Researcher: The surface this nanobody covers is mostly helix, with some adjoining loop, on protein-N(pi)-phosphohistidine--D-fructose phosphotransferase.

The target sequence is MKIVGVAACITGVAHTYMAQEAIEQECKKRGYDVKVETQGGMGIENELSEDEIAEADVVILAIAIGIEGVERFEDKEDAGLVISLNPAEVVRDPAAIIDRAEKLAS

The starting nanobody is QVQLVESGGGLVQPGGSLRLSCAASGSISSMDLLGWYRQAPGEQRESVASMLRSGTTHYADSVKGRFTISRDNAKNTVALQMNSLKPEDTAVYYCHAVRLLGDGLVYYWGQGTQVTVSS

This is the structural model for those sequences.
């Protein structure tokens, strides 16, 4: 399974990096391919390409506010393959979020 | 409950180096994120470097390759090695720690140490 995500929070960097790591670690435990872009206090890092988004089975938007380039996910949103939630929810229970992604892709 | 105290700031010429240190009154091994912020006069406080509990680090683009964050759990300290300093690095530098507690974050801040880069 291939998962891509964006983590973003406008105040500080803690939730952004914690959410990124939580998604990545849970996916790696399950043997999934994963890449998570961050848009935080240090700018855009680990940016997703159009090809990486197109190849993904599910998109996770762990965001508290609008992000740069949200239109990149329009096709996945139209297909019902996008999960949107606050970064704090991901940090709290990353396994539950990846469980939701598995159900969405099945 | 955790107090953070920075040291190692000062006046340095462009191209020079400084090492900032942050001593903690509580265990830094229990923190979910350790970091350094800076604030120049008239500017907003900005994140410079962060380290997660796992050891993963992140840096602002403006300091990448020049600054290195590290921790010493035995000495209970966090450090920022600053090389190739530029006048634009002039700021008050703050040690910062974050602990996940329930669904929220608890933030700890030091009082700051001045770094001035000038000829």
């Amino acid at each position: 399974m291939k998962i891509v995500g964006v983590a973003a929070c406008i105040t500080g960097v803690a939730h952004t990096y914690m959410a990124q790591e939580a998604i990545e670690q849970e996916c790696k435990k399950r043997g999934y391919d994963v890449k998570v872009e961050t848009q935080g206090g240090m700018g855009i890092e680990n940016e997703l390409s159009e090809d990486e988004i197109a190849e993904a089975d599910v998109v996770i938007l762990a965001i508290a506010i609008g992000i740069e380039g949200v239109e990149r996910f329009e096709d996945k949103e139209d297909a019902g393959l996008v999960i949107s939630l606050n970064p704090a929810e991901v940090v709290r229970d990353p396994a539950a979020i990846i469980d939701r992604a598995e159900k969405l892709a099945s | 409950q955790v107090q953070l105290v920075e040291s190692g700031g000062g006046l340095v010429q462009p191209g020079g180096s400084l090492r900032l240190s942050c001593a903690a009154s509580g265990s830094i091994s229990s923190m979910d994120l350790l970091g350094w912020y800076r604030q120049a006069p008239g500017e907003q406080r900005e994140s410079v470097a962060s380290m997660l509990r796992s050891g993963t680090t992140h840096y602002a683009d403006s300091v990448k390759g020049r600054f290195t964050i590290s921790r010493d759990n035995a000495k209970n300290t966090v450090a920022l090695q600053m090389n190739s300093l530029k006048p634009e690095d002039t700021a008050v530098y703050y040690c910062h720690a974050v602990r996940l507690l329930g669904d929220g974050l608890v933030y700890y801040w030091g009082q700051g140490t001045q770094v001035t880069v000038s000829s």

Modeller: Every structure and binding effect here is a prediction, not a measurement. Numbering runs sequentially along each chain, without an antibody scheme. Mutations are always in the binder, and the residues they touch are the target's. Each round is compared with the template, the best design so far.

Researcher: What does L33N/S50P/L52I/Y59F do?

Modeller: Binder L33 packs against target A14, and L52 against Y17 and E21, while S50 and Y59 only graze the target. Predicted affinity is much lower, and no reliable pose emerges. Asparagine may suit the nonpolar A14 poorly, and proline could distort the binder's strand.

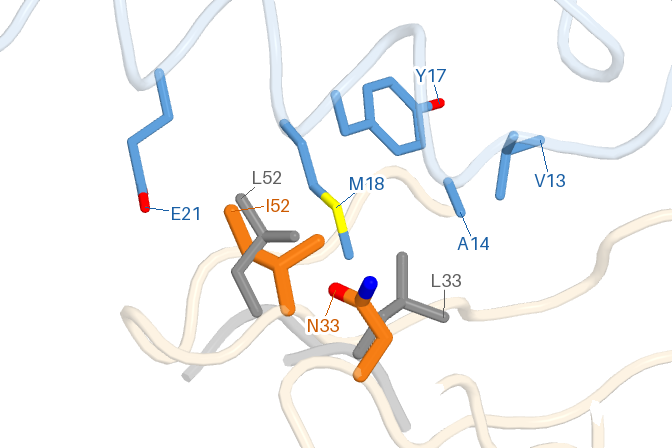
L52I and L33N on the earlier pose near target A14, Y17 and E21, with old side chains gray, new ones orange and target residues blue. Throughout, dashed lines are the polar contacts of just the one model drawn; the text follows the consensus of the predictions, so the two can differ.

Researcher: And D32F/Y59F/V98G?

Modeller: D32 rests on target M18, V98 on A14, and Y59 brushes M42 and E45. Predicted affinity decreases sharply, leaving the placement uncertain. Glycine removes the side chain against A14, and phenylalanine may crowd M18.

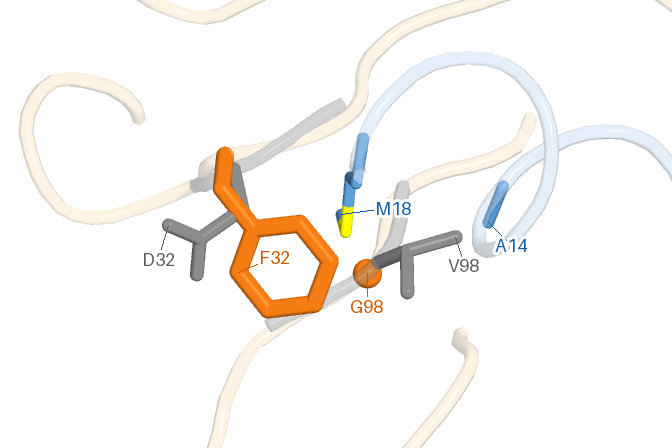
D32F and V98G on the earlier pose, beside target A14 and M18.

Researcher: How about L33S/L100R/L105I?

Modeller: These leucines cover target A14, V91 and H15, respectively. The set is expected to reduce affinity greatly, and the model settles on no pose. Serine offers less nonpolar surface, and arginine brings positive charge near target R92.

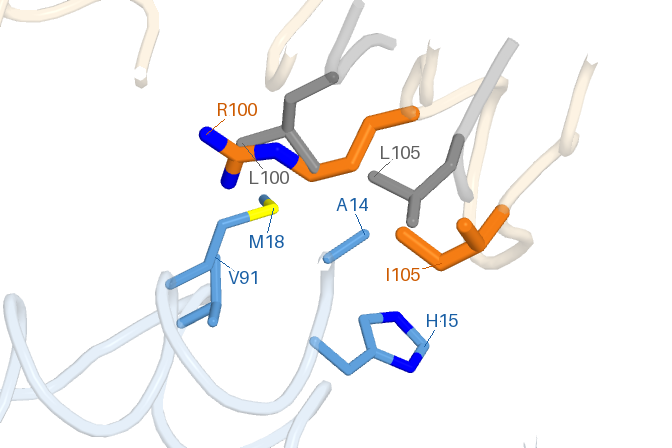
L100R and L105I with target H15, M18 and V91.

Researcher: What happens with L52Y/S54N/Y59V?

Modeller: L52 lies against target Y17 and E21, S54 hydrogen-bonds to E21, and Y59 is peripheral. Predicted affinity is far lower, with no dependable pose. Tyrosine may be too bulky for the space beside the helix.

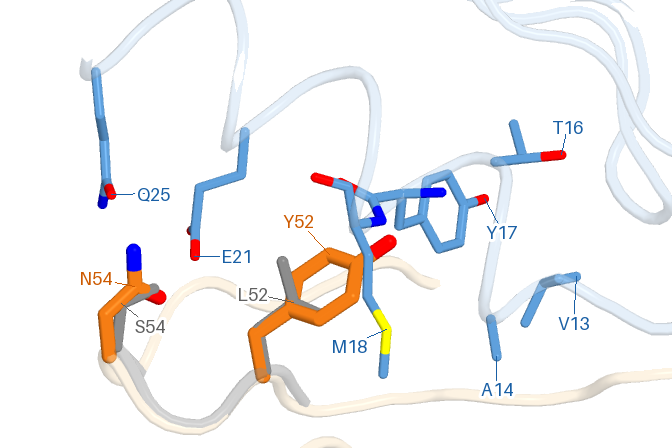
L52Y and S54N on the earlier pose, near target Y17 and E21.

Researcher: And L33Q/L52F/S54Y?

Modeller: L33 touches target A14, L52 touches Y17 and E21, and S54 bonds to E21. Predicted affinity decreases, and the docking is unresolved. Two new rings could crowd E21, while glutamine puts a polar group into a nonpolar contact.

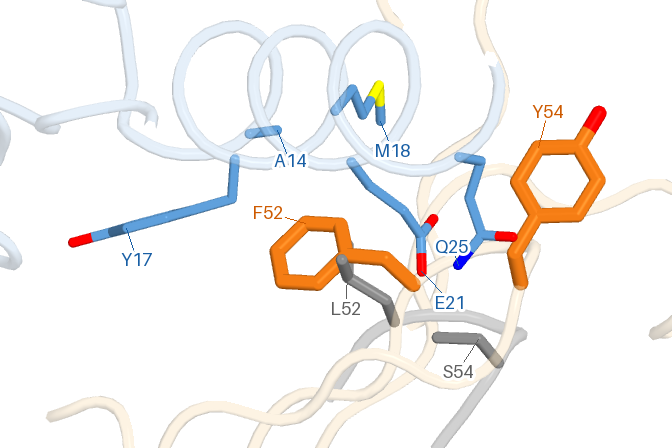
L52F and S54Y beside target Y17 and E21.

Researcher: What about D32N/D103T/L105F?

Modeller: D32 meets target M18, D103 forms a salt bridge with R92, and L105 leans on H15. This combination is expected to reduce affinity, and it yields no trustworthy pose. Threonine cannot replace the charge pairing with R92, which may contribute.

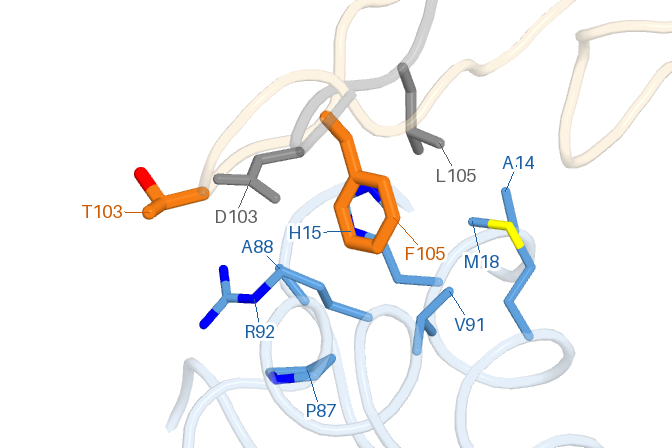
L105F and D103T near target H15, A88 and R92.

Researcher: How does D32I/L33V/S50M/L100V fare?

Modeller: D32, L33 and L100 contact target M18, A14 and V91, respectively; S50 skims V13, Y17 and M42. Predicted affinity is lower, without a clear binding position. All four replacements are hydrophobic, so shape may be the issue: valine has less reach than leucine, and methionine needs more room than serine.

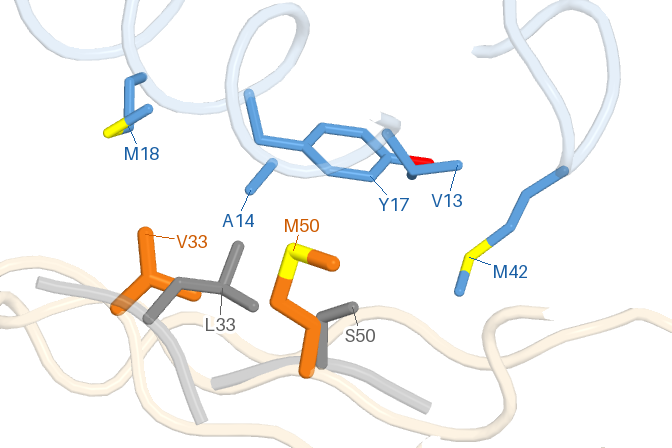
S50M and L33V with target V13, A14, Y17 and M42.

Researcher: What does V98T/G104E/Y107D do?

Modeller: V98 sits against target A14, while G104 and Y107 have no lasting contact. Predicted affinity increases greatly, and this becomes the template. T98 now packs on M18, and D107 both packs against and hydrogen-bonds to H15. Binder L33 and L52 also reach M18, and L100 reaches R92. E104 makes no steady contact. A carboxylate is a good partner for histidine, so D107 plausibly helps, though no mutation is tested alone.

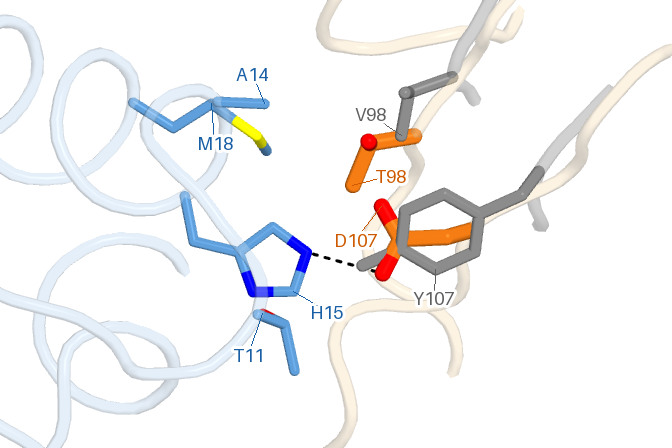
V98T and Y107D near target A14, H15 and M18.

Researcher: And L33T/L52M/L100Y/G102H?

Modeller: L33 covers target A14 and M18; L52 covers Y17, M18 and E21; L100 covers V91 and R92; G102 grazes R92. Predicted affinity is lower. Y100 hydrogen-bonds to H15 and packs on M18 and V91, but M52 and T98 lose M18, L105 loses A88, and the D103 salt bridge to R92 disappears. The larger ring may displace CDR3, costing more than its new bond returns.

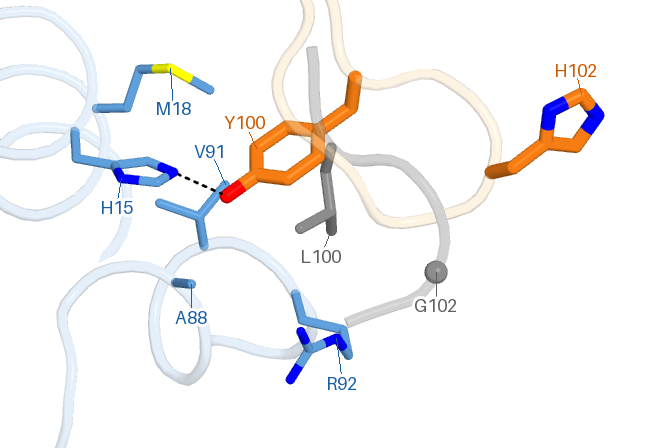
L100Y and G102H near target H15, V91 and R92.

Researcher: What about I28D/L34M/R53K/R99L?

Modeller: None of these positions touches the target consistently. The mutations are expected to enhance affinity, and all are carried into the template. The new residues make no steady contact either, so contacts do not explain the gain. Loop shape or reduced positive charge might matter.

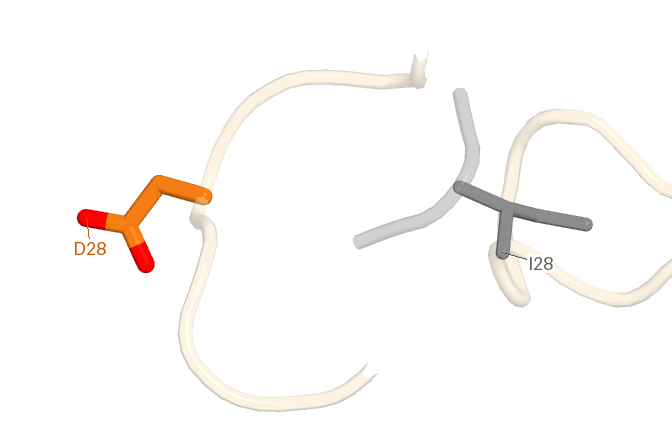
I28D, with the old binder laid onto the new pose and no target residue close enough to draw.

Researcher: How does L52H/H58L/D103Y/D107K do?

Modeller: L52 spans target Y17, M18 and E21, and H58 touches Y17. D103 pairs with R92, and D107 with H15. Predicted affinity decreases steeply, and no convincing pose remains. Both acidic partners go at once, and lysine cannot accept a hydrogen bond from histidine as aspartate can.

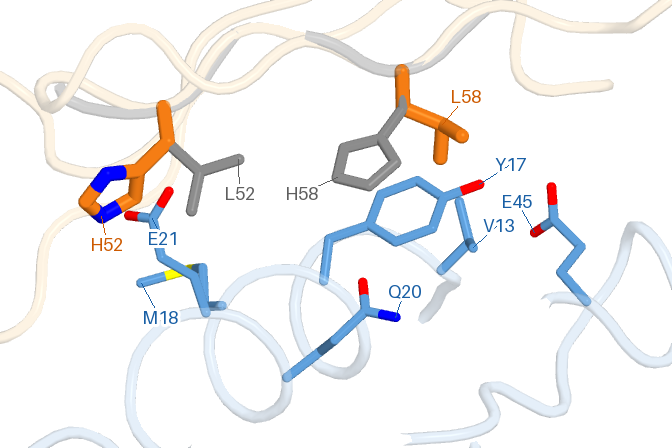
L52H and H58L on the earlier pose, near target Y17, M18 and E21.

Researcher: And L33F/Y59K/D107N?

Modeller: L33 lies on target A14 and M18, Y59 brushes M42, and D107 bonds to H15. Predicted affinity is lower. F33 adds V13 to its contacts, binder Y37 hydrogen-bonds to the V13 backbone, and S47 packs against V13. K59 stays marginal, however, and N107 hardly reaches H15. Losing that hydrogen bond may outweigh the gains.

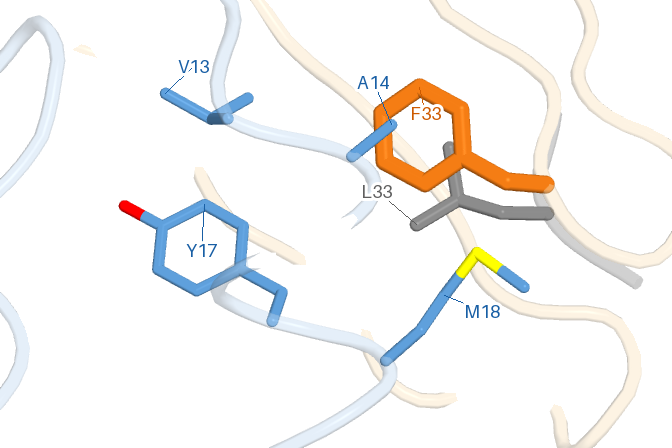
L33F among target V13, A14, Y17 and M18.

Researcher: What happens with S30I/L33F/L101I?

Modeller: L33 again starts on target A14 and M18; S30 and L101 have no stable contact. Predicted affinity is higher, making this the template. F33 spans V13, A14 and M18, and framework residues Y37 and S47 engage V13 as before, with Y37 also packing on G12. I30 and I101 stay off the interface. The ring probably fills this nonpolar patch well. Since both rounds share L33F, the previous loss more likely came from D107N or Y59K, although the isoleucines could also help here.

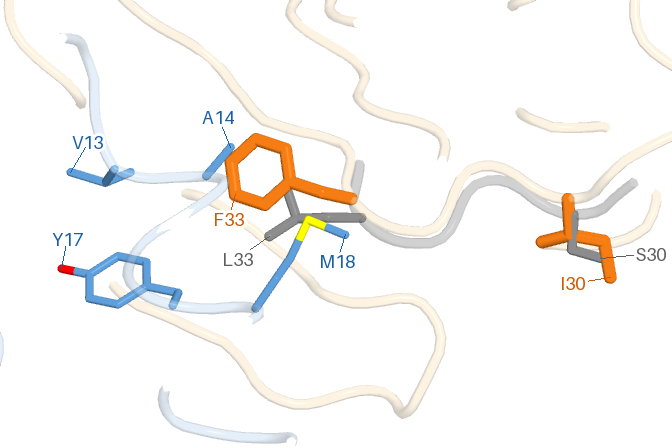
L33F and S30I, with target V13, A14 and M18.

Researcher: How about F33Q/H58F/L105G?

Modeller: F33 covers target V13, A14 and M18, H58 meets Y17, and L105 lies across H15, A88 and V91. This is expected to reduce affinity severely, and the pose becomes indeterminate. Two hydrophobic contacts are probably weakened together, one turned polar and the other stripped of its side chain.

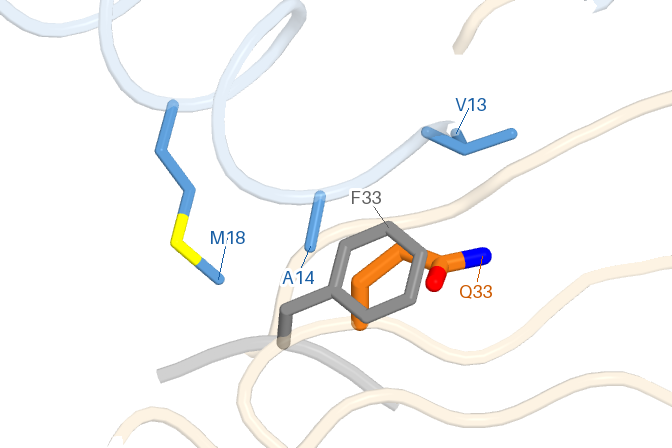
F33Q beside target V13, A14 and M18.

Researcher: And F33L/L52R/T56N/Y59L?

Modeller: F33 sits on target V13, A14 and M18, L52 on M18 and E21. T56 hydrogen-bonds to E21, and Y59 skims M42. Predicted affinity is much lower, with no credible placement. Arginine could in principle pair with E21, but may fit badly against M18. Leucine at 33 worked in earlier templates, so it seems unlikely to explain everything.

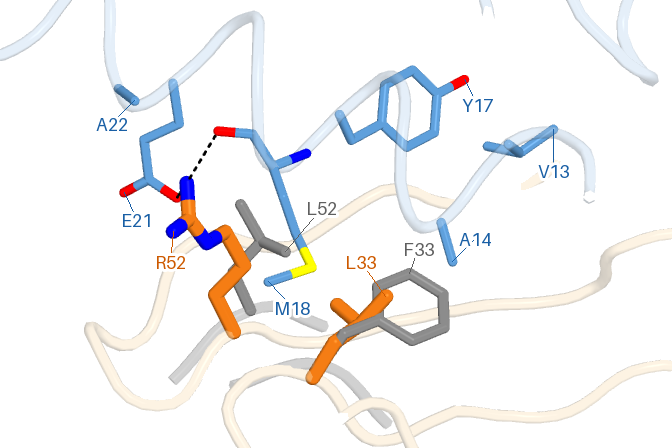
L52R and F33L near target A14, M18 and E21.

Researcher: What does H96P/L100P/L105T do?

Modeller: H96 grazes target A14, L100 contacts V91 and R92, and L105 contacts H15, A88 and V91. Predicted affinity decreases drastically, and the complex is poorly defined. Prolines restrict the backbone and lack its hydrogen-bond donor, so they may misshape CDR3 just as both leucines on V91 are removed.

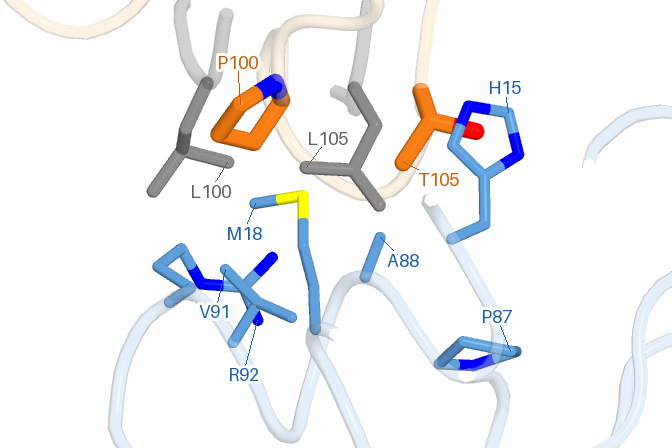
L105T and L100P near target H15, A88, V91 and R92.

Researcher: What about D32Y/S54R/L105P?

Modeller: D32 touches target M18, S54 bonds to E21, and L105 bridges H15, A88 and V91. Predicted affinity is far lower. Y32 keeps M18 and hydrogen-bonds to E21, while R54 packs on E21 and bonds to Q25. But P105 misses V91, and packing is lost between L100 and R92 and between D107 and H15. The new polar bonds apparently cannot make up for a looser CDR3.

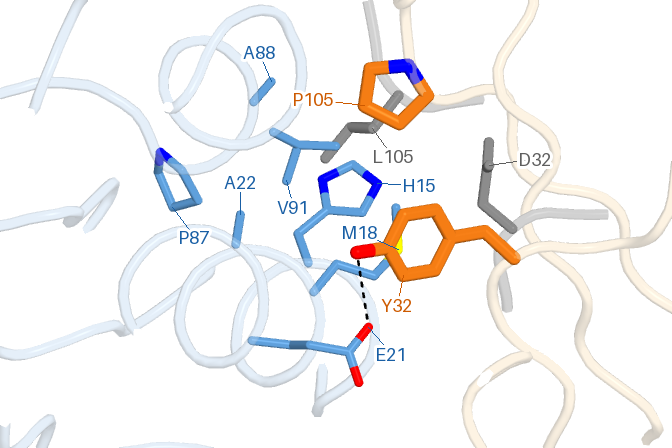
L105P and D32Y with target H15, M18, E21 and A88.

Researcher: And S50L/L105Q/D107L?

Modeller: S50 lightly touches target V13 and Y17, L105 packs across H15, A88 and V91, and D107 bonds to H15. These are expected to reduce affinity greatly, and no pose stands out. The chemistry around H15 looks reversed, with a polar group on the nonpolar patch and a hydrocarbon where the hydrogen bond was.

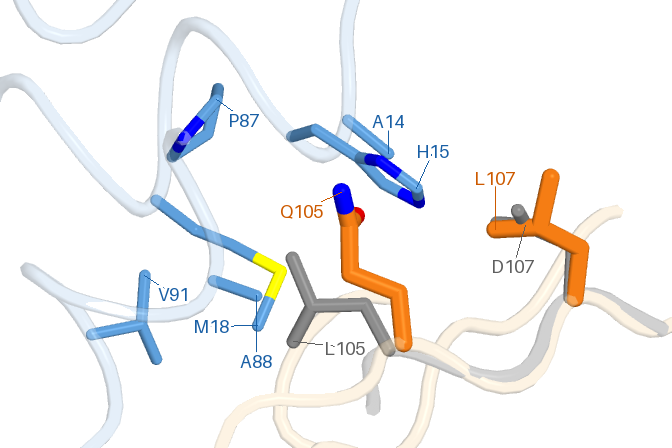
L105Q and D107L on the earlier pose, near target H15, A88 and V91.

Researcher: How does S54N/D103A/L105G fare?

Modeller: S54 bonds to target E21, D103 pairs with R92, and L105 covers H15, A88 and V91. Predicted affinity decreases sharply. N54 keeps the E21 bond, H58 gains one to Q20, and L100 trades R92 for M18. A103 touches R92 without a salt bridge, G105 scarcely reaches H15, and D32 and T98 lose M18. The two shortened CDR3 side chains are the likeliest cause.

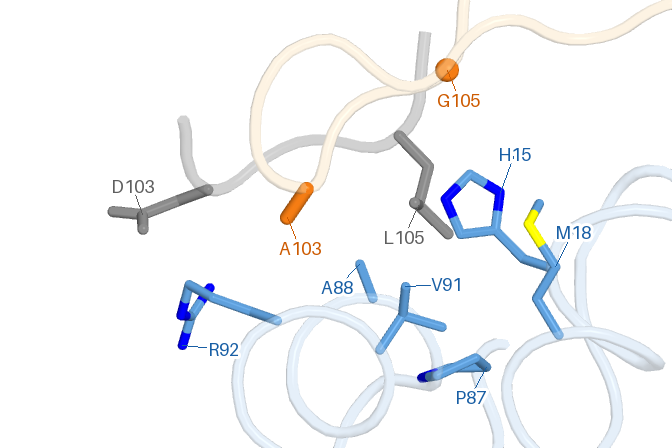
L105G and D103A near target H15, A88, V91 and R92.

Researcher: Which design is best overall?

Modeller: The one combining V98T/G104E/Y107D, I28D/L34M/R53K/R99L and S30I/L33F/L101I. Its predicted affinity is much higher than the starting nanobody's, and its interface is modelled with confidence.

Its sequence is QVQLVESGGGLVQPGGSLRLSCAASGSDSIMDFMGWYRQAPGEQRESVASMLKSGTTHYADSVKGRFTISRDNAKNTVALQMNSLKPEDTAVYYCHATLLIGDELVDYWGQGTQVTVSS

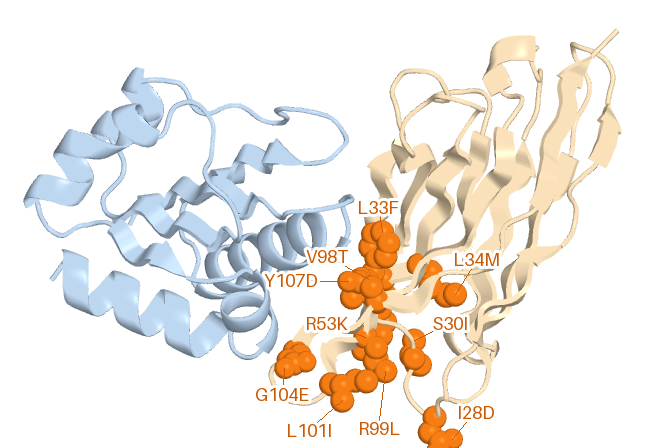
The final complex, with the target pale blue, the binder pale orange and side chains that differ from the start as orange spheres.

Researcher: What does this target want from a binder?

Modeller: The predictions favor a nonpolar center flanked by well-placed polar partners. Binder F33 covers target V13, A14 and M18, with D32, L52 and T98 also around M18, and Y37 and S47 against V13. Leucines at 100 and 105 cover V91 and its neighbors, and H58 rests on Y17. Aspartates at 103 and 107 suit target R92 and H15, while the small hydroxyl side chains at 54 and 56 bond to E21.

They disfavor polar residues at 33, replacing the leucines at 52, 100 or 105, removing either CDR3 aspartate, and adding prolines at the interface. Because the mutations came in groups, these are patterns rather than isolated effects. New hydrogen bonds repeatedly fail to raise predicted affinity when existing packing is lost.